The target is a bacterial type 1 glutamine amidotransferase.

Target sequence: MKPIRIFRHIACEGPGYLGEFLDRHQVPWELVCIDADRPVPPQVDDVSGLVFMGAQASVNDSLAWRDAELEVIRKAHQAGVPMMGICFGGQLMSKALGGEVTKGDGMEIGWYPLQRINGEEHTGWLDGLPTSFDTFHWHADTFSMPPGSEPLLKSKCFRNQAYIFGDHIGMQFHLEMTEEMVEAWLSKYGSDLMLTSRCAQSSTTITDDLSAKIKQLHQVSDVIYGNWLERVRRK

Starting binder: SVHFSPEFVRLVDQIQDNFHELYDILDDGADESDDEIMEELFEEIEELLEQMEEYIEKSDEEIRENAEEVLRRIKEEYREQRQ

The predicted pose of the binder on its target:
């Protein structure tokens, strides 16, 4: 099986639990550390799937690696290579596929429930999940649904939380979090909490019962990652 | 990056937790039985705002500027919710 290629844009926003999931399922994967000045590989015929992690940059910033990743996404879409985007990665995929990325009315930070759009079950993507489930959020920008995609999930604060486009999934939220990652992000990004947005939890609320919240998150991760992996394996 | 003292961070956390309790009441459809609870939350926020002002007044110049911006944002949110 060809490897899954994962793009990391900042050291603290790596694959986390996704890497553990892929290892447990014996799926080969490789990490491209854009934050360590590694070039964006332009080819997509040597991978079985692509993953785009989060970043501190806006998708609308003019950055050479961002432009190169937009081209890789378009090429992968044309070639039918499955893709998964997480936070910045979900926004980047939306932009590449004809969507827009804009600033939201405030930040969404912490543990928030997601609901399905239109109330119907999406066959093969959310099977086995409850109708409402919590995920971890840390973002200010939002994406539109790219033309030809299907809306999947929303939160109270942001209507656009996930979309599917064929074998691709774009997500605004973070399924990859570990306890260590949450603590690292609070240390590195904690000034975001001082901006006191309606949808930004306190650091105390974020860390309360963190082990249980992470375990519940990983139950959601296993379902969504598993459903995407089935699409990767068909290639 | 800007570092706030643990005391200032605790004040902001407490204010944010009070706002979230208020938001939960409003999102669930506040009724007359909620008026007393909401007033108590506003009073607690007012007390915490006073503590923030005292902290800022005693702070060094560098900390003061950044903390005043945080205070300004919180006061703006308080005014919006009070209306």
């Amino acid at each position: 099986m060809k490897p899954i290629r994962i793009f990391r844009h900042i050291a603290c926003e790596g694959p986390g639990y996704l890497g553990e999931f892929l290892d447990r399922h014996q799926v080969p994967w490789e990490l491209v550390c854009i934050d360590a000045d590694r070039p964006v590989p332009p080819q997509v015929d040597d991978v079985s799937g692509l993953v785009f992690m989060g970043a501190q940059a806006s998708v609308n910033d003019s950055l050479a690696w961002r432009d190169a990743e937009l081209e890789v996404i378009r090429k992968a879409h044309q070639a039918g290579v499955p893709m998964m985007g997480i936070c910045f990665g979900g926004q980047l995929m939306s932009k590449a596929l004809g969507g827009e990325v804009t600033k939201g009315d405030g930040m969404e930070i912490g543990w928030y429930p997601l609901q399905r759009i239109n109330g119907e079950e999406h066959t093969g993507w959310l099977d086995g999940l409850p109708t409402s489930f919590d995920t971890f959020h840390w973002h200010a920008d939002t994406f539109s649904m790219p033309p030809g995609s299907e809306p999947l999930l929303k939160s109270k604060c942001f209507r656009n939380q996930a979309y599917i486009f064929g074998d691709h999934i774009g997500m605004q939220f973070h399924l990859e979090m570990t306890e260590e990652m949450v603590e690292a992000w609070l240390s590195k990004y904690g000034s975001d909490l001082m901006l006191t947005s309606r949808c930004a939890q306190s650091s105390t609320t974020i860390t309360d019962d963190l082990s249980a919240k992470i375990k519940q998150l990983h139950q959601v991760s296993d379902v969504i990652y598993g459903n995407w992996l089935e699409r990767v394996r068909r290639k | 990056s800007v570092h706030f003292s643990p005391e200032f961070v605790r004040l902001v956390d407490q204010i944010q937790d009070n706002f979230h309790e208020l938001y939960d009441i409003l999102d669930d459809g506040a009724d007359e039985s909620d008026d007393e609870i909401m007033e108590e939350l506003f009073e607690e926020i007012e007390e915490l705002l006073e503590q923030m002002e005292e902290y800022i007044e005693k702070s060094d110049e560098e900390i003061r500027e950044n903390a005043e911006e945080v205070l300004r944002r919180i006061k703006e949110e308080y005014r919006e919710q009070r209306q």

The structures and binding effects described here, however plausible, are computed predictions rather than measurements.

## Step 1: V12A, Y23S, Q81E

With V12A and Y23S in the binder's first helix and Q81E in its third, the design is predicted to bind worse. Neither version settles convincingly on the target, so contacts cannot explain the difference. The starting design remains the current lead.

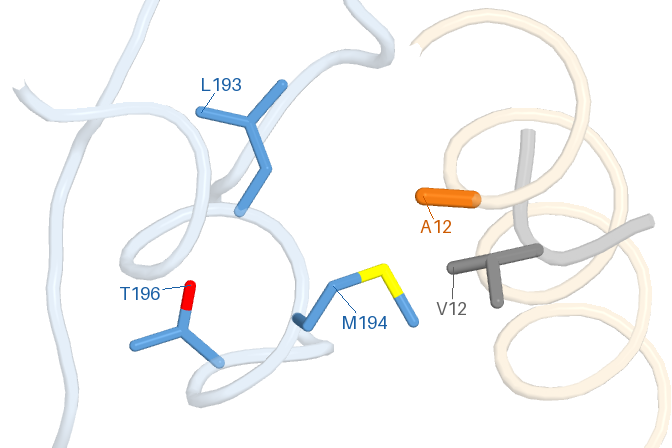
V12A near target L193, M194 and T196, with the old side chain gray, the new one orange and target residues blue. Each close-up shows one of several predicted models, with close polar atoms joined by dashes; a bond that most other predictions lack is treated as absent in the text.

## Step 2: R73H

R73H, in helix 3, is predicted to be helpful and is carried forward. The binder now adopts a defined position, with H73 resting against target L195 and T196 and hydrogen bonding to the L195 backbone. A compact ring may suit this target loop better than a long, charged arginine.

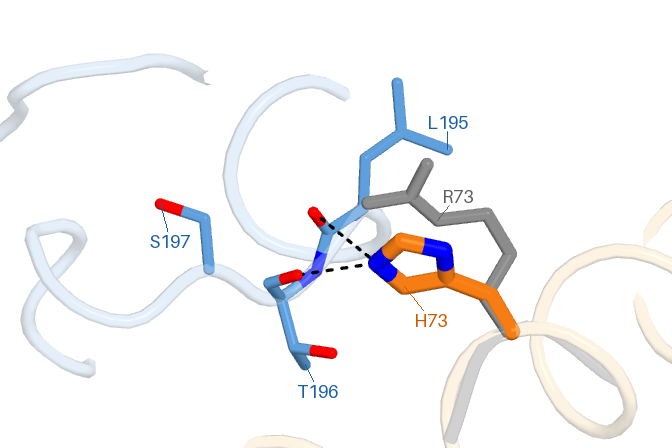
R73H with target L195, T196 and S197.

## Step 3: F4L, D13N, I74V

Computed binding drops sharply with F4L, D13N and I74V. In the current lead, binder loop residue F4 touches target M194, D13 hydrogen bonds to target S203, and I74 meets target T196. The variant has no reliable placement. Trimming two hydrophobic side chains could loosen the fit, but the three effects cannot be separated.

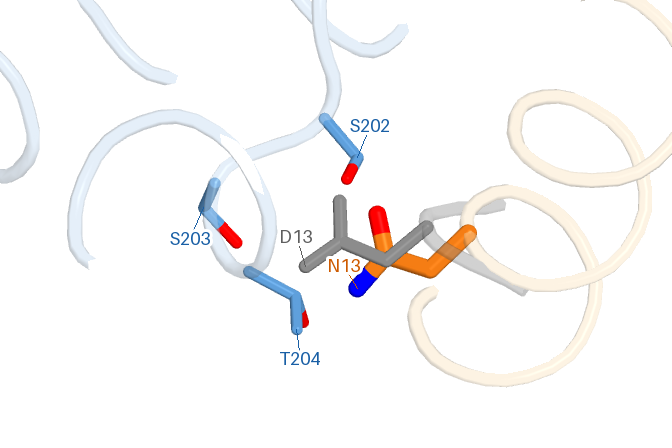
D13N with target S202, S203 and T204.

## Step 4: F19I

F19I, in helix 1, is predicted to bind much worse. F19 has no persistent target contact in the current lead, so contacts do not explain why the docking becomes uncertain. Its ring may help hold the binder's helices in shape.

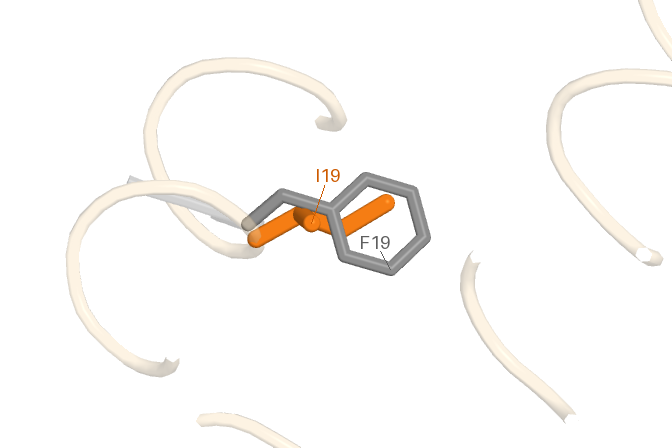
F19I, with no target residue close enough to draw.

## Step 5: F4Y, V9F, D27E

Together, F4Y, V9F and D27E are predicted to be harmless, with no real gain, and the current lead stays. Binder positions 4 and 9 still touch target M194, F9 also reaches target G190, and binder F8 joins in at M194. In helix 1, D27 forms salt bridges with target K156 and R198, whereas the longer E27 keeps only K156. Gains and losses may be cancelling.

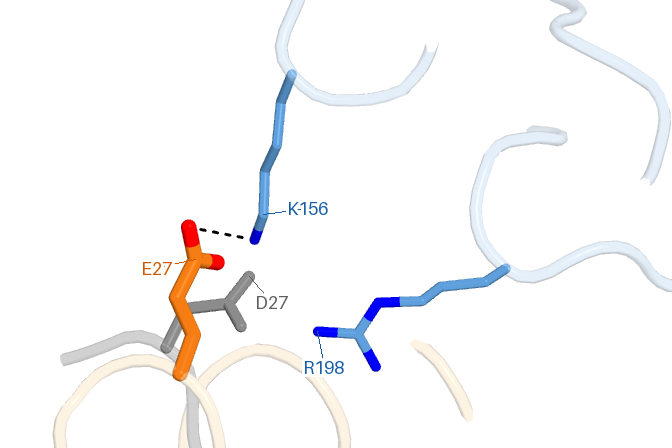
D27E with target K156 and R198.

## Step 6: D13Y, Y23W, V70Y

The modelled interaction gets much weaker with D13Y, Y23W and V70Y, which are dropped. In the current lead, these binder positions lie against target S202, R198 and M194, respectively. All three side chains grow, and the binder no longer docks clearly. Crowding is plausible, though where it would arise is unresolved.

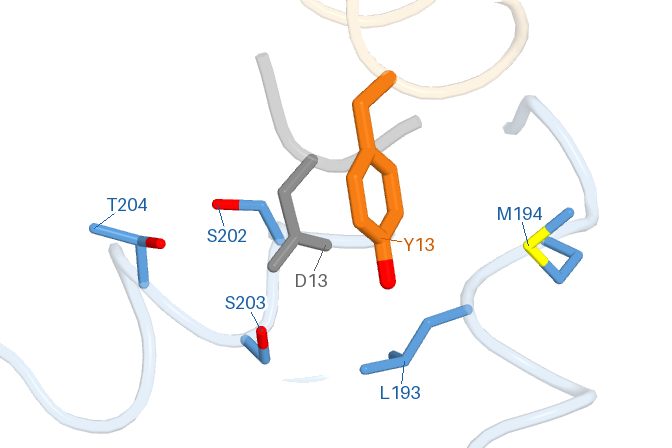
D13Y with target L193, M194, S202, S203 and T204.

## Step 7: F4Y, V12I, Y23E

F4Y, V12I and Y23E are predicted to be very harmful as a set. Binder F4 and V12 had contacted target M194, and Y23 had leaned on target R198, but no dependable arrangement survives. Since F4Y was accommodated in step 5, suspicion falls more on the extra bulk at 12 or the missing ring at 23.

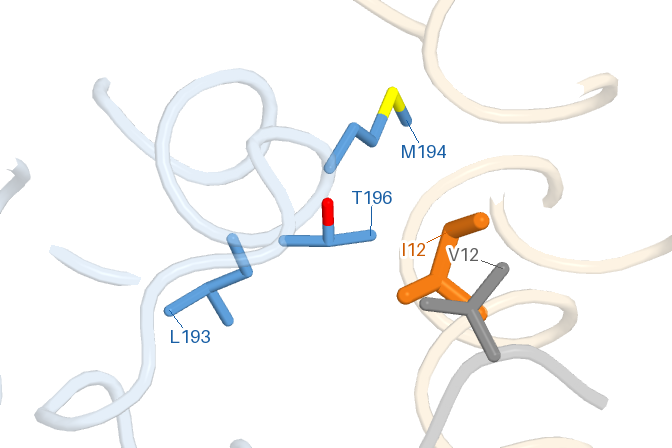
V12I with target L193, M194 and T196.

## Step 8: D27Y, H73N, I74T

After D27Y, H73N and I74T, computed binding goes far down and the binder's position becomes unclear. The set removes the acid facing target K156 and R198, and puts smaller polar residues where helix 3 meets target L195 and T196. Either disturbance might be enough.

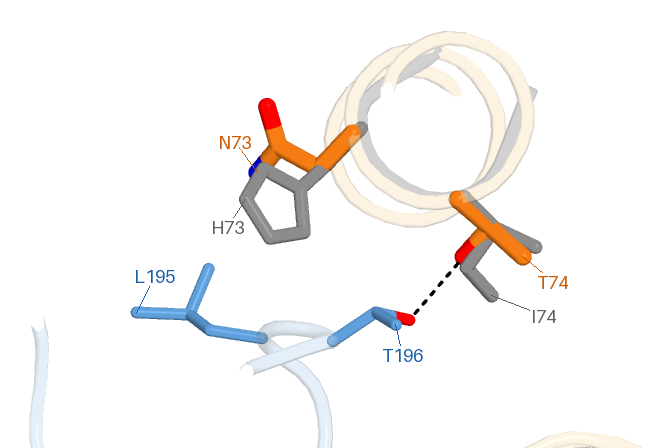
H73N and I74T with target L195 and T196.

## Step 9: D27Q

D27Q alone is predicted to bind far worse, with no settled binding mode. Glutamine can hydrogen bond but cannot replace the salt bridges to target K156 and R198. Because the similarly sized glutamate was tolerated in step 5, negative charge is probably what binder position 27 needs.

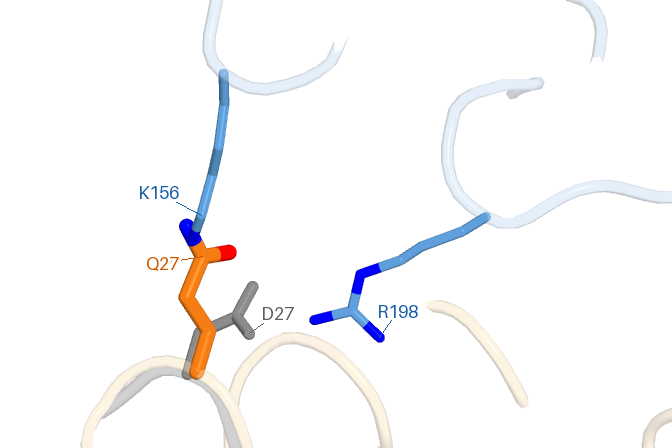
D27Q, laid onto the earlier design's pose, with target K156 and R198.

## Step 10: V9F, D13E, D17Q

V9F, D13E and D17Q make the modelled interaction weaker and are not kept. In the current lead, V9 touches target M194, D13 hydrogen bonds to target S203, and D17 to target S202 and T205. The variant cannot be placed with confidence. F9 fitted in step 5, so lengthening the polar side chains is the likelier problem.

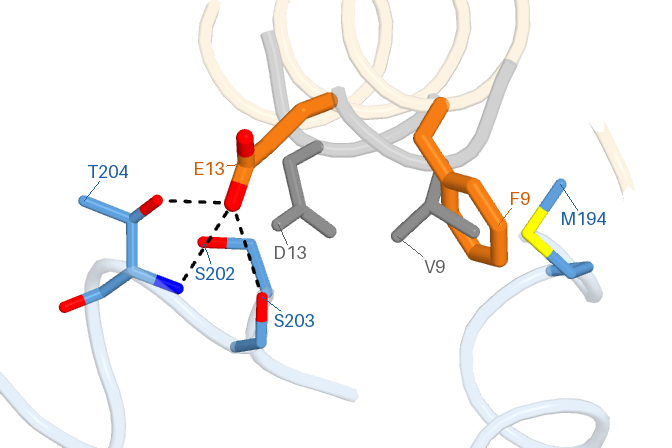
D13E and V9F with target M194, S202, S203 and T204.

## Step 11: Q16E

With Q16E, in helix 1, computed binding falls steeply and the docking loses definition. Q16 lies against target T196 and S202 and hydrogen bonds to the backbone of target S197 and A200. Glutamate has nearly the same shape but lacks the amide's hydrogen bond donor, and its charge may be poorly suited to nearby backbone carbonyls.

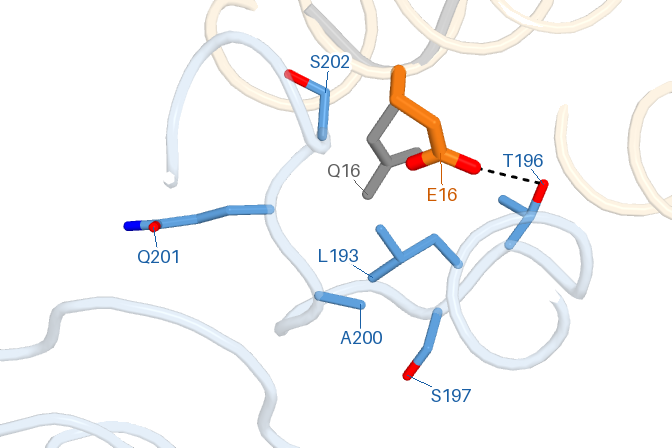
Q16E with target L193, T196, S197, A200, Q201 and S202.

## Step 12: Y23M

The single mutation Y23M is predicted to be very harmful. Binder Y23 rests against target R198, while the methionine variant finds no convincing seat. A broad aromatic face probably supports the arginine in a way that a flexible chain cannot.

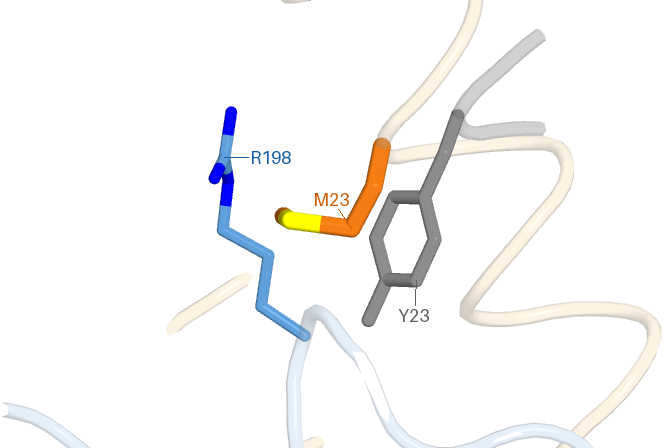
Y23M with target R198.

## Step 13: F4Y, D13N, Y23W

Combining F4Y, D13N and Y23W gives a design predicted to bind much better, and it becomes the current lead. Y4 keeps the contact with target M194. N13 still hydrogen bonds to target S203, trading the backbone bond there for one to target T204. The larger W23 ring covers target S197 as well as R198.

Nearby, binder F19 now touches target T196, Q16 shifts its backbone partners from S197 and A200 to L193 and L195, and H73 loses its bond to L195. Each mutation appeared earlier in a set with weaker predicted binding, so context evidently matters and none earns the credit alone.

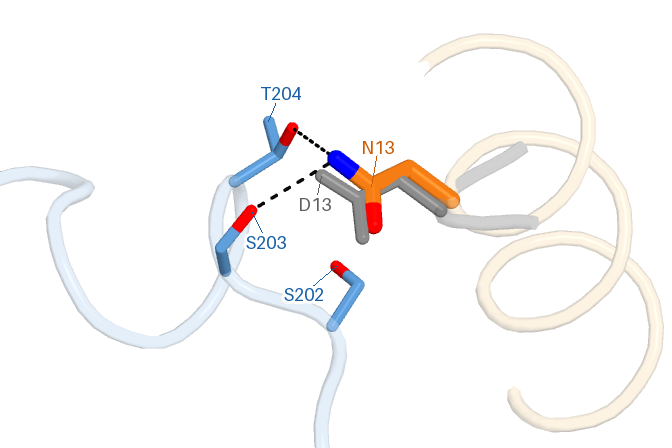
D13N with target S202, S203 and T204.

## Step 14: N18H, K75L, E77D

The modelled interaction weakens greatly with N18H, K75L and E77D, leaving no reliable placement. Of these binder residues, only E77 in helix 3 consistently touches the target, at T196. Aspartate may be too short to reach, but the other mutations could act through the binder's fold.

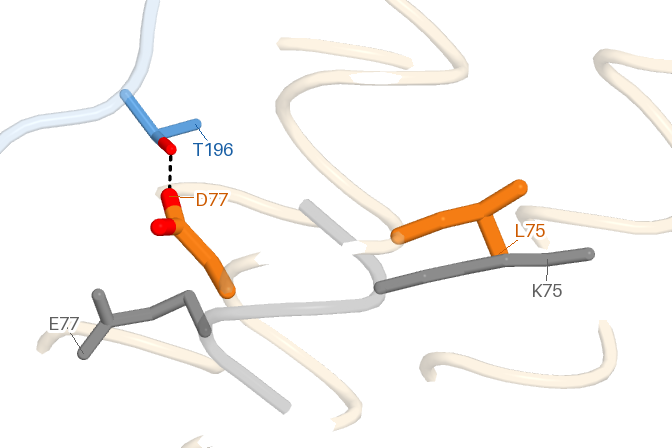
E77D and K75L with target T196.

## Step 15: E76R

E76R, in helix 3, is predicted to bind worse and is dropped. Neither side chain makes lasting contact with the target, so the contacts offer no explanation for the cost of this charge reversal.

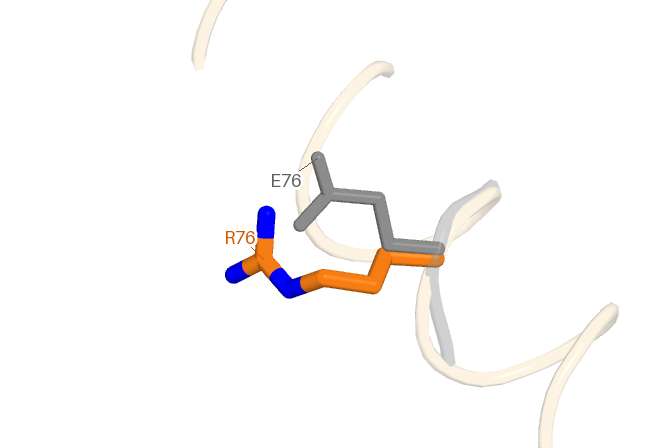
E76R, with no target residue close enough to draw.

## Step 16: N13D, F19M, D27S

For N13D, F19M and D27S, computed binding goes down heavily and the docking is ambiguous. The mutations alter the hydrogen bonding partner of target S203 and T204, remove the ring beside target T196, and neutralize the acid facing target K156 and R198. The last two echo steps 4 and 9, though neither is isolated here.

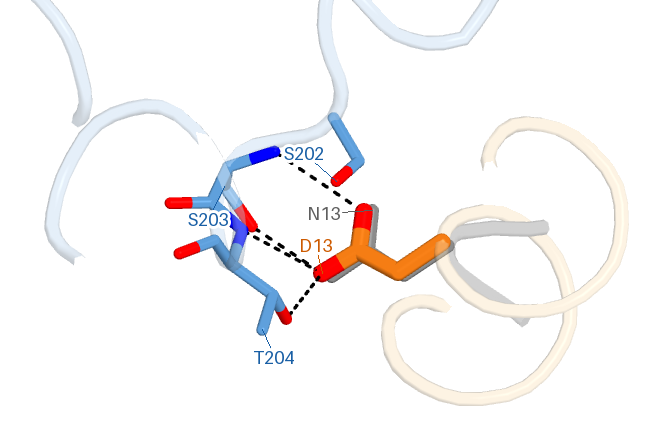
N13D with target S202, S203 and T204.

## Step 17: N13Q, F19Y, W23F

N13Q, F19Y and W23F together are predicted to bind far worse, and no clear complex emerges. Though conservative, they lengthen the amide at target S203, add a hydroxyl near target T196, and shrink the ring against target S197 and R198. Exact size seems to matter somewhere among these positions.

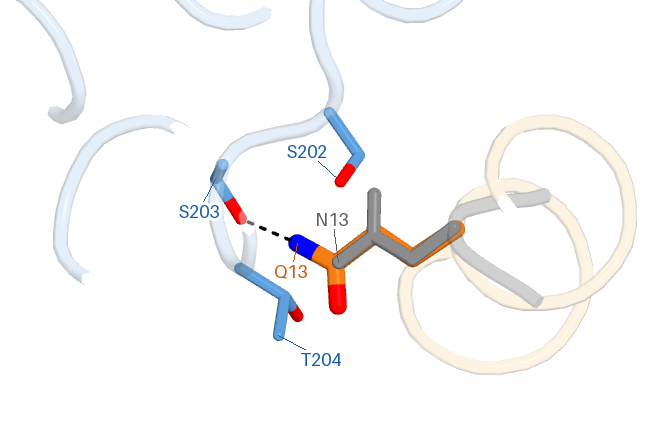
N13Q with target S202, S203 and T204.

## Step 18: F8M, H20N, D60P

With F8M, H20N and D60P, the modelled interaction gets stronger, and all three are kept. Position 8 only grazes target M194 either way. In helix 1, N20 keeps histidine's bond to the target A200 backbone but gives up S197 and R198. Binder Q16 returns from the L193 and L195 backbone to S197 and A200, N13 gains a bond to the S203 backbone, and E77 leaves T196.

The smaller N20 may make room for Q16, while P60, which has no lasting target contact, may stiffen a binder loop. Their separate contributions are unknown.

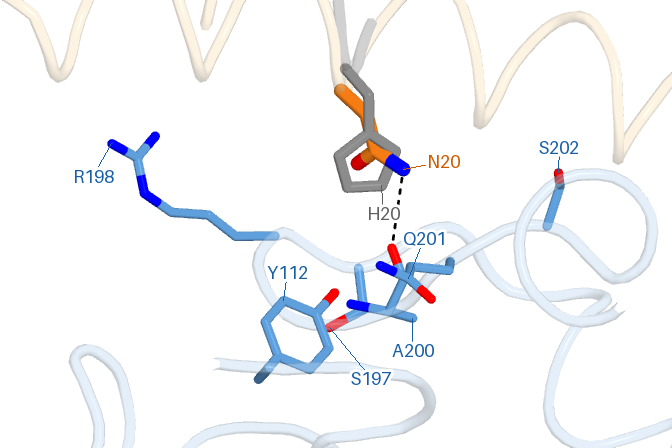
H20N with target Y112, S197, R198, A200, Q201 and S202.

## What the target wants

The best design is that of step 18, carrying F4Y, F8M, D13N, H20N, Y23W, D60P and R73H. It has a confidently modelled interface and is predicted to bind far better than the start.

Final binder: SVHYSPEMVRLVNQIQDNFNELWDILDDGADESDDEIMEELFEEIEELLEQMEEYIEKSPEEIRENAEEVLRHIKEEYREQRQ

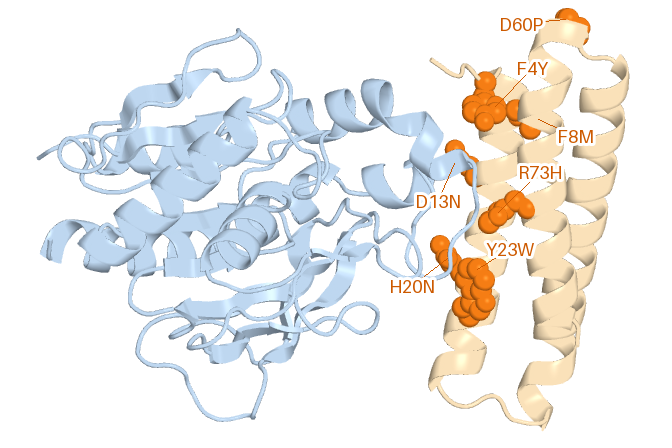
The final complex, with the target pale blue, the binder pale orange and side chains that differ from the start as orange spheres.

The predictions favor a binder that surrounds target M194 with hydrophobic and aromatic side chains, here Y4, V9, V12 and V70, and meets target L195 and T196 with H73, I74 and F19. Along helix 1, they favor polar groups of the right reach: Q16 and N20 for the target backbone at S197 and A200, and the short N13 and D17 for target S202, S203 and T205. Target R198 appears to want a large aromatic at binder position 23 and, together with K156, an acid at 27.

The clearest things to avoid, each predicted harmful on its own, are glutamate at binder position 16, isoleucine at 19, methionine at 23, glutamine at 27 and arginine at 76. Longer side chains at 13 and smaller ones at 74 also look unfavorable, though that evidence comes only from combined mutations.